# Designing a helical minibinder for a bacterial Mrr domain

How do you hold on to a surface that is part grease, part charge and part bare backbone? Our target, a bacterial type IV restriction endonuclease Mrr domain-containing protein, poses that problem. Nonpolar groups need a close fit, charges need partners, and backbone groups give up water readily only for a well-placed hydrogen bond.

Here is the target: MPWFDIIELLNRDPAVAHQIHARKWEEIIAGAYERAGFDEVTLTPRSGDLGRDVIAVKRGLGIVRVIDQVKAYGPGHLVTADDVRALLGVLQGDKASKGFLTTTSDFAPKLCDDILLKPFMPAQLELINGKALLARLRELAKKA

And here is our starting binder, 63 residues long: QSFFTKEQLYKWIKYLIKAFKDNKEFVKELKDTVKELKRKGATAKELGKVMNRFVKKVEKIEQ

Folding the sequences together gives this model.
């Protein structure tokens, strides 16, 4: 199913988000980076690059390297502080300019106040819940 | 370029030292790690491993 058709389906019935497999969500999000104008977008192999699901590079006056980790959780399955904290070392070790953790669900309450995470948010580490994800996909699809 | 500069990471570790000041063992480890990193220089990967180690230690303390 083409990227635009998937976004249209999600607009009509957001509950479909929880029926889409995690690998497909990684593909959809990689497509979003391509539509946002990133020059190089890599979907990492399932076995080789734990914690770096989508890598997006934009080249200009400098190089912007974004890593997006995808958590395709079901309704009511919240992303925890532990999940997000595990991403910090990956981002630093990879020299990412910015990291995203993107989920189809939501984040545990007070995650933005976490003692380990707060200094990095939102400028260097951004959390995208399911509502924000769908809204961003909708906006990118309109620019066709 | 990098997610954090070395200086930003040191500020993060100093923040942890203040937050966990009553845990003398953890504070010593934090201080010793900063000294070692300053003396020998560290790659981004090494700094990432340090961050992950301290994340795990904070999680154990919070249990």
């Amino acid at each position: 199913m083409p990227w635009f058709d998937i976004i249209e389906l999600l607009n009509r019935d957001p509950a479909v988000a929880h029926q889409i497999h995690a690998r497909k969500w990684e593909e959809i999000i990689a497509g979003a980076y391509e539509r946002a104008g990133f020059d190089e977008v890599t979907l990492t192999p399932r076995s080789g690059d734990l914690g770096r699901d989508v890598i997006a590079v934009k080249r200009g006056l400098g190089i912007v390297r974004v890593i997006d980790q995808v958590k395709a959780y079901g309704p009511g399955h919240l992303v925890t502080a532990d999940d997000v904290r595990a991403l910090l070392g990956v981002l630093q070790g990879d020299k990412a300019s910015k990291g995203f953790l993107t989920t189809t669900s939501d984040f545990a309450p007070k995650l933005c106040d976490d003692i380990l995470l707060k200094p990095f948010m939102p400028a260097q580490l951004e959390l995208i819940n399911g509502k924000a994800l769908l809204a961003r996909l909708r906006e990118l699809a309109k620019k066709a | 370029q990098s997610f954090f500069t070395k200086e930003q990471l040191y500020k993060w570790i100093k923040y942890l030292i203040k937050a966990f000041k009553d845990n003398k063992e953890f504070v010593k480890e934090l201080k010793d790690t900063v000294k070692e990193l300053k003396r020998k220089g560290a790659t981004a990967k090494e700094l990432g491993k340090v961050m992950n180690r301290f994340v795990k230690k904070v999680e154990k303390i919070e249990q």

Every structure and outcome here is computed, with effects on binding inferred from models of the complex rather than measured.

The binder meets the target with an N-terminal loop and two helices. The loop lies near target Gln92 and Ala96, helix 1 faces Ile115, Leu116, Pro119 and Phe120, and helix 3 runs from Lys95 toward Arg85. We compare each mutant with the baseline, the best design so far. Changes come in pairs, so their individual effects are hard to separate.

## F4H + E62W

This first pair is predicted to weaken binding, and the complex cannot be modelled reliably. In the baseline, binder Phe4 rests against target Gln92 and Phe120, while binder Glu62 forms a salt bridge with Arg85. Histidine is more polar than phenylalanine and tryptophan has no charge, so either could be costly.

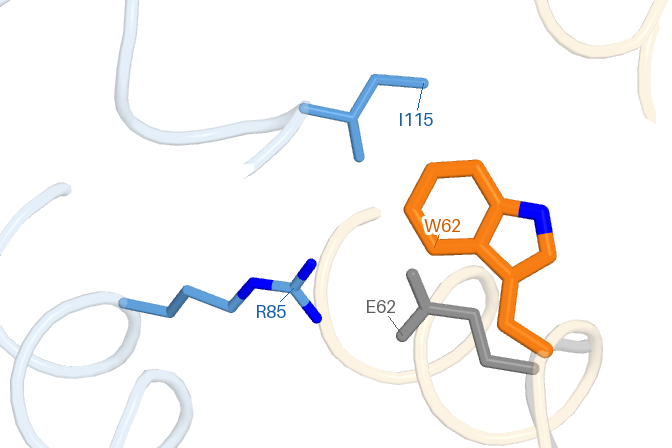
E62W beside target Arg85 and Ile115, with the old side chain gray, the new one orange and the target's residues blue. Each close-up shows one of several predicted models, with close polar atoms joined by dashes; the description keeps to bonds found in a majority of the models.

## K45F + V55L

Computed binding goes down, with no dependable placement of the binder. Its Lys45 only grazes target Gly93, but Val55 sits against Arg85 and Leu116. Leucine branches farther from the backbone and may fit poorly there, though the new phenylalanine could also be responsible.

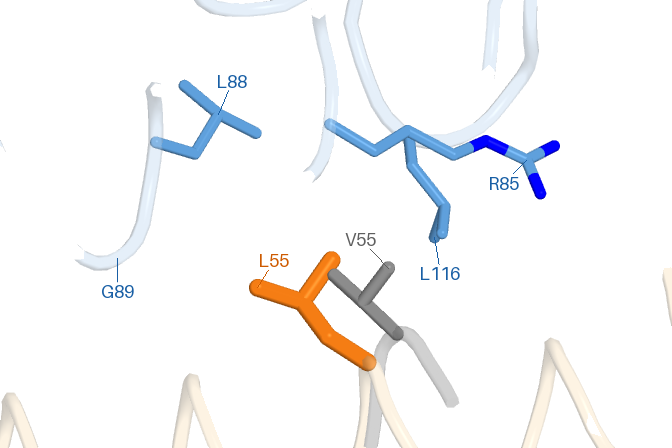
V55L among target Arg85, Leu88, Gly89 and Leu116.

## V55A + E62D

Shortening these two helix 3 side chains is predicted to weaken binding. The model is too uncertain to show new contacts, but both original residues touch target Arg85. Alanine offers less nonpolar surface, and aspartate may hold its charge too far away.

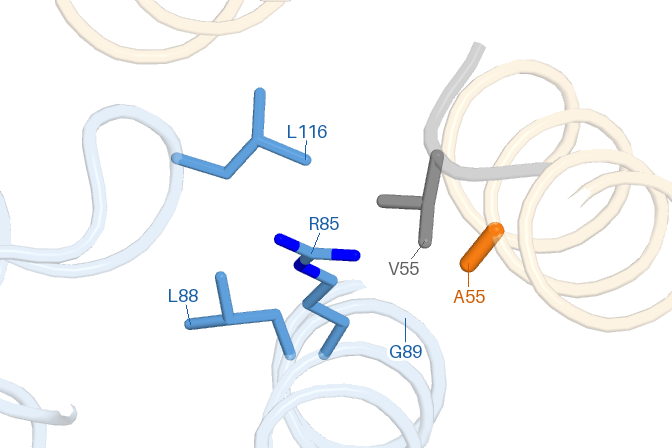
V55A with target Arg85, Leu88 and Leu116.

## F3Y + M51I

Here computed binding falls and the arrangement becomes uncertain. Binder Phe3 lies against target Leu91, Ala96, Gln124 and Leu125, where an added hydroxyl might lack a partner. Binder Met51 reaches Gln92 and Phe120, a span that shorter, branched isoleucine may not manage.

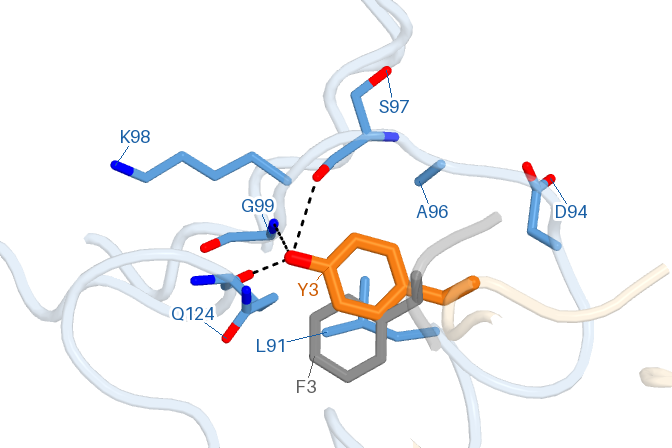
F3Y near target Leu91, Ala96 and Gln124.

## V34I + V55I

Predicted binding is about the same, so the baseline stays. Position 34, in helix 2, makes no lasting target contact with either side chain. Binder Ile55 keeps target Arg85 and Leu116 and adds Leu88, while binder Tyr15 gains a hydrogen bond to the Ile115 backbone. More contacts need not mean a better design.

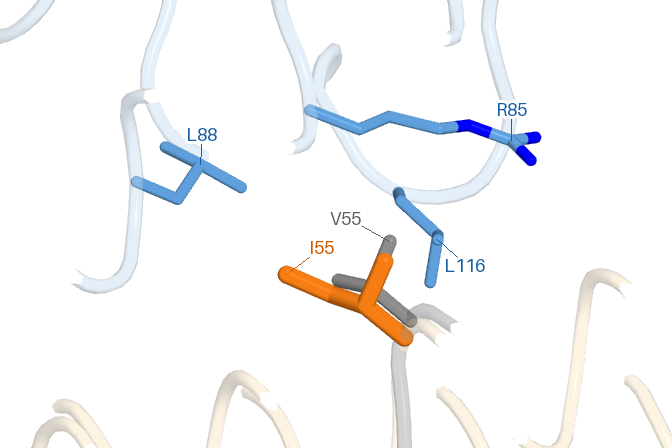
V55I alongside target Arg85, Leu88 and Leu116.

## W12R + A44Q

These changes are predicted to weaken binding, leaving no trustworthy complex. Binder Trp12 does two jobs, covering target Leu116, Pro119 and Phe120 and hydrogen bonding to the Leu116 backbone. Arginine would bring charge into that greasy patch. Glutamine also adds bulk where binder Ala44 meets target Lys95.

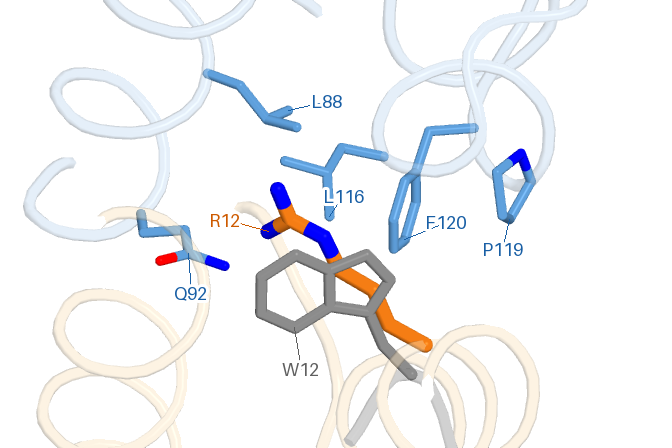
W12R facing target Leu116, Pro119 and Phe120.

## Y15H + K49R

Computed binding goes up sharply, and this becomes the baseline. Binder Tyr15 leans on target Ile115; His15 instead hydrogen bonds to that residue's backbone and touches Pro119. The smaller ring plausibly fits a polar bond and a nonpolar contact together. Position 49 has no persistent target contact before or after, which points toward histidine without isolating it.

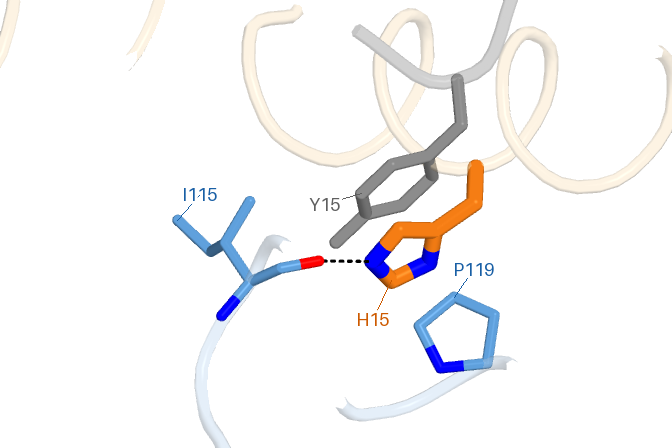
Y15H next to target Ile115 and Pro119.

## F3L + Q8L

The two leucines are predicted to strengthen binding, and we carry both forward. Binder Leu8 trades a hydrogen bond to target Gln124 for nonpolar contact with Phe120 and Gln124. Leu3 touches less than phenylalanine did, keeping Ser97, and its backbone pairs with Ala96 instead of Asp94.

Binder Gln1 now hydrogen bonds to target Ile63 and Ser97, and Ser2 to Ala96. Perhaps the smaller side chain lets the loop settle closer.

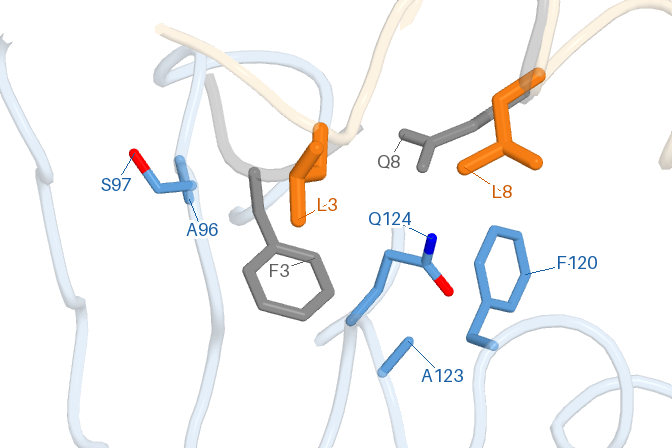
F3L and Q8L with target Ala96, Ser97, Phe120 and Gln124.

## T5V + L8I

Computed binding drops steeply, and the binder's position is unresolved. Its Thr5 bonds to target Gln92 through the backbone, which valine retains, but the lost hydroxyl may help shape the start of helix 1. Isoleucine's earlier branch could also spoil the fit of binder position 8 against target Phe120.

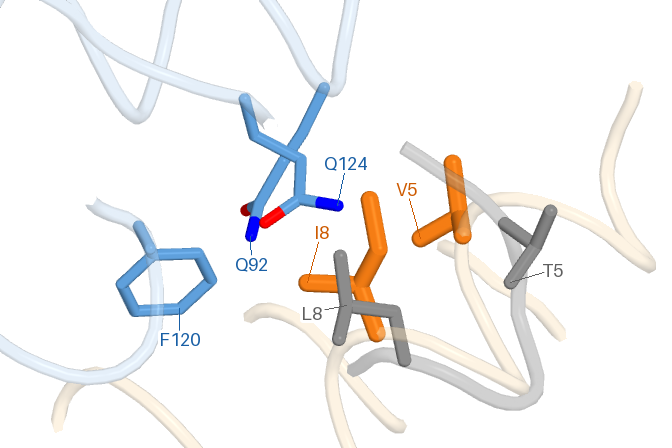
T5V and L8I near target Gln92, Phe120 and Gln124.

## A44K + K45Y

This mutant is predicted to weaken binding, despite removing binder Lys45's positive charge from near target Arg52. Tyr45 finds no regular partner. Binder Ala44 nestles against target Gly93 and Lys95, whereas Lys44 only skims Gln92, Asp94 and Lys95, perhaps being too long and positive. Binder Gln1 loses both hydrogen bonds, outweighing, it seems, a few contacts gained elsewhere.

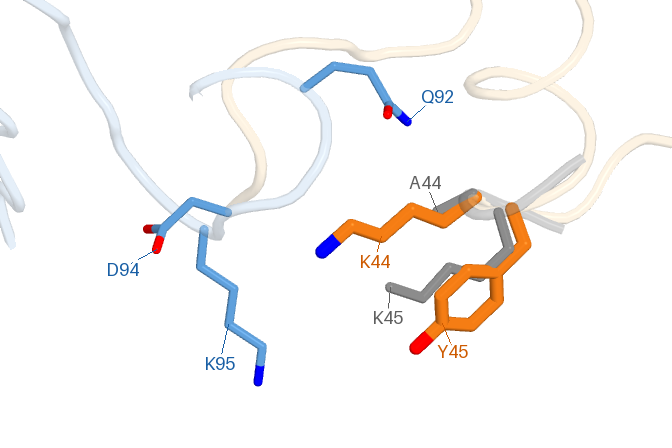
A44K and K45Y by target Gln92, Asp94 and Lys95.

## L16A + G48F

We see a large fall in computed binding, with no credible docked structure. Alanine trims binder Leu16, which touches target Leu116. Binder Gly48 passes close to target Gly89, Gln92 and Gly93, where a ring probably has no room.

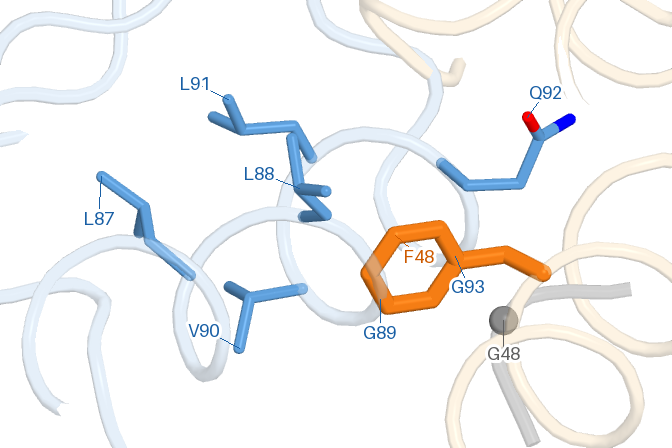
G48F against target Gly89, Gln92 and Gly93.

## H15F + K45A

The pair is predicted to weaken binding greatly. Binder Phe15 touches target Ile115 and Pro119, but its ring cannot make histidine's hydrogen bond, and binder Leu16 loses Leu116. Ala45 sheds the charge near target Arg52 and merely brushes Gly93. The result fits a preference for a small polar ring at position 15.

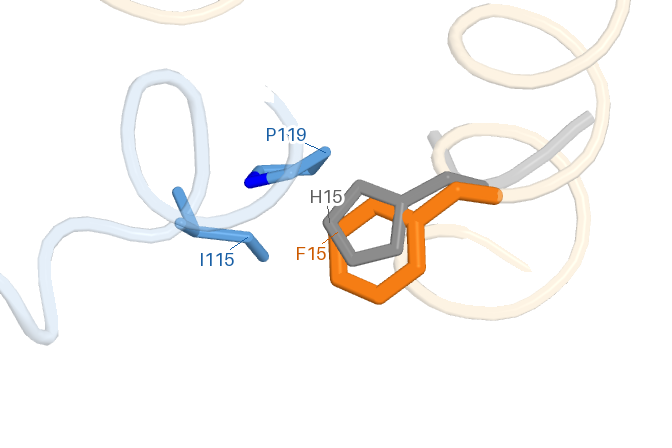
H15F with target Ile115 and Pro119.

## V58A + E59D

Computed binding goes down a long way, and no reliable complex emerges. Binder Val58 helps cover target Leu116, which alanine would do less well. Binder Glu59 pairs with Arg85 but also sits near Asp82, so shortening it could worsen the balance of attraction and repulsion.

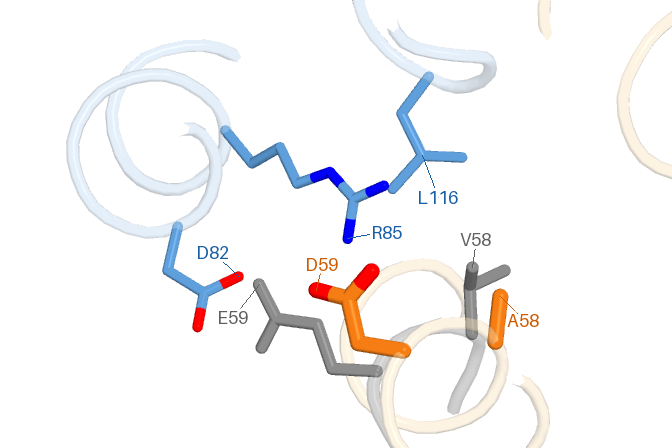
V58A and E59D around target Asp82, Arg85 and Leu116.

## L3N + A44S

These polar replacements are predicted to strengthen binding, and both join the baseline. Binder Asn3 keeps leucine's contacts and adds a hydrogen bond to the target's Ser97 backbone. Binder Ser44 still touches Gly93 and Lys95, and now bonds to the Gly93 backbone. Short polar groups appear to suit these exposed backbone sites, though we cannot divide the credit.

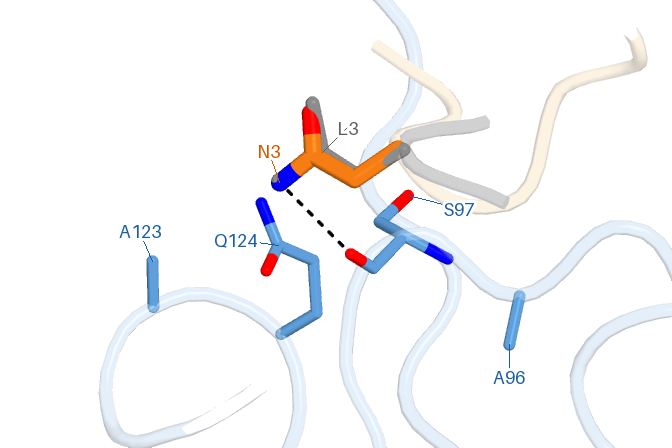
L3N beside target Ala96, Ser97 and Gln124.

## T5V + K45F

Computed binding falls heavily, without a convincing placement. Binder Thr5 bonds to target Gln92, while Lys45 has only marginal contact with Gly93. Both changes replace polar groups with nonpolar ones, and both appear in earlier mutants with lower predicted binding, so neither is singled out.

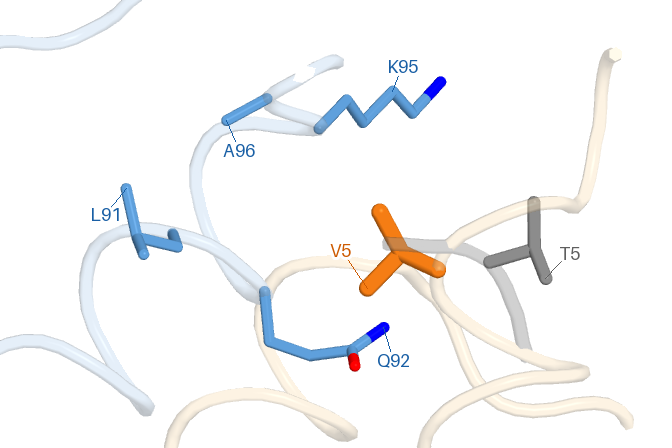
T5V near target Leu91, Gln92 and Ala96.

## L9I + E62D

This combination is predicted to weaken binding substantially. Binder Ile9 gains contact with target Gln92 and Phe120, but Asp62 loses the Arg85 salt bridge, suggesting that reach matters along with charge. Binder Thr5 and Ser44 also lose their hydrogen bonds, so the disturbance spreads widely.

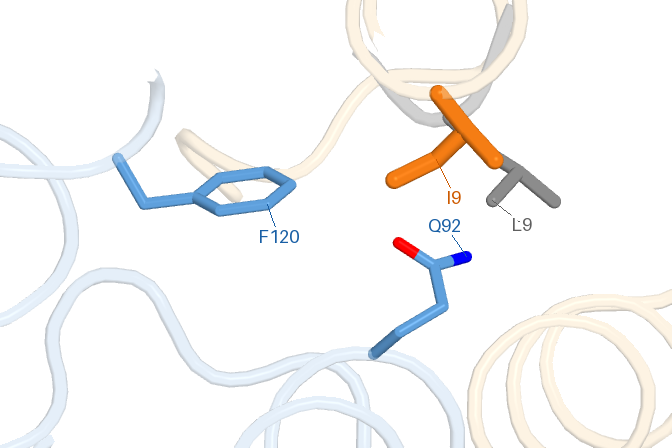
L9I facing target Gln92 and Phe120.

## Q1F + L9F

Computed binding is essentially unchanged, and we keep the baseline. Binder Phe1 gives up the bonds to target Ile63 and Ser97, and Ser44 loses its bond to Gly93. Meanwhile binder Phe9 meets Gln92 more fully, Phe20 meets Ile115, and Lys45 forms a salt bridge with Asp94. Gains and losses may cancel.

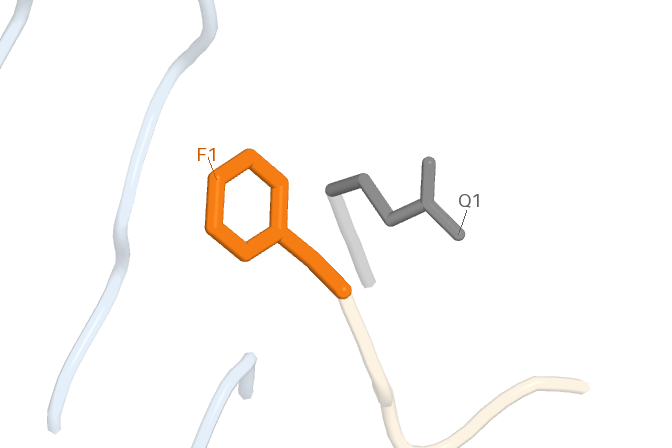
Q1F at the binder's N-terminus, with no target residue close enough to draw.

## F20L + V58M

Predicted binding goes down markedly, and the model gives no firm arrangement. Binder Phe20 hardly reaches target Ile115, while Val58 contacts Leu116. Both replacements stay nonpolar, so shape or the binder's own packing may matter; the contacts cannot tell us.

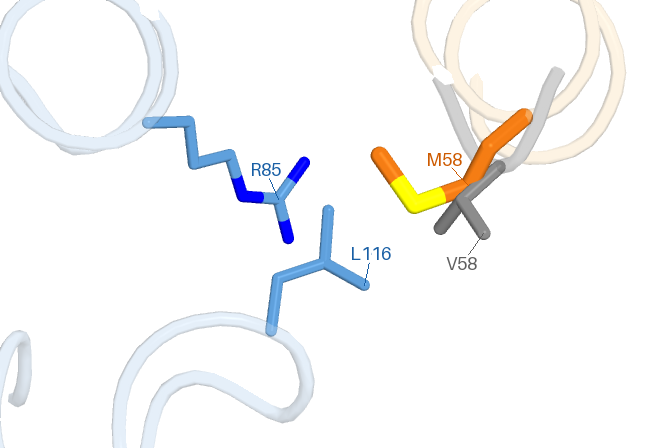
V58M near target Arg85 and Leu116.

## N3K + N52Q

Computed binding holds about level, so neither change is kept. Binder Lys3 loses the hydrogen bond to target Ser97 but still pairs with Ala96 through its backbone, suggesting that the side-chain bond is dispensable. Position 52 stays peripheral near target Gly89, and binder Phe20 gains contact with Ile115.

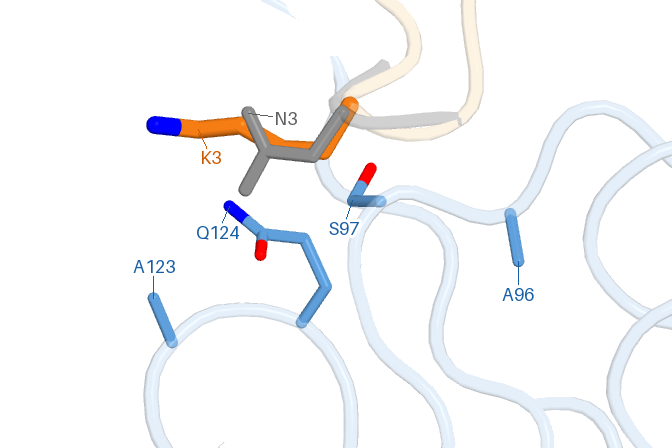
N3K with target Ala96, Ser97 and Gln124.

## What this target asks of a binder

Our best design carries F3N + Q8L + Y15H + A44S + K49R and is predicted to bind far more strongly than the start, with a confidently modelled interface.

Here is its sequence: QSNFTKELLYKWIKHLIKAFKDNKEFVKELKDTVKELKRKGATSKELGRVMNRFVKKVEKIEQ

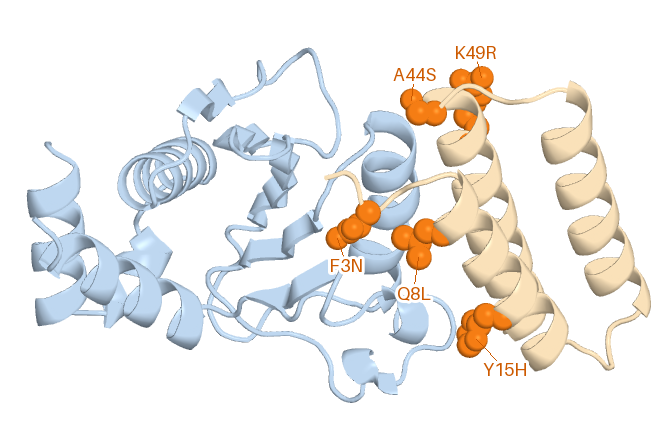
The final complex, with the target pale blue, the binder pale orange and side chains that differ from the start as orange spheres.

The predictions favor a nonpolar center. Binder Phe4, Leu8, Trp12 and Met51 surround target Phe120, while Trp12, Leu16, Val55 and Val58 cover Leu116. Position 55 accepts valine or isoleucine.

Around that center, they favor hydrogen bonds to the target's backbone: binder His15 to Ile115, a small Ser44 to Gly93, and the N-terminal loop along Lys95 to Ser97. Position 3 accepts asparagine or lysine, probably because its own backbone does much of the work. At the end of helix 3, binder Glu59 and Glu62 have the charge and length to reach target Arg85.

The models argue against bulk at binder positions 44 and 48, charge at 12, phenylalanine at 15, valine at 5, shortened acids, and trimming the side chains around target Leu116. These warnings all come from paired changes, so treat each as an inference to test.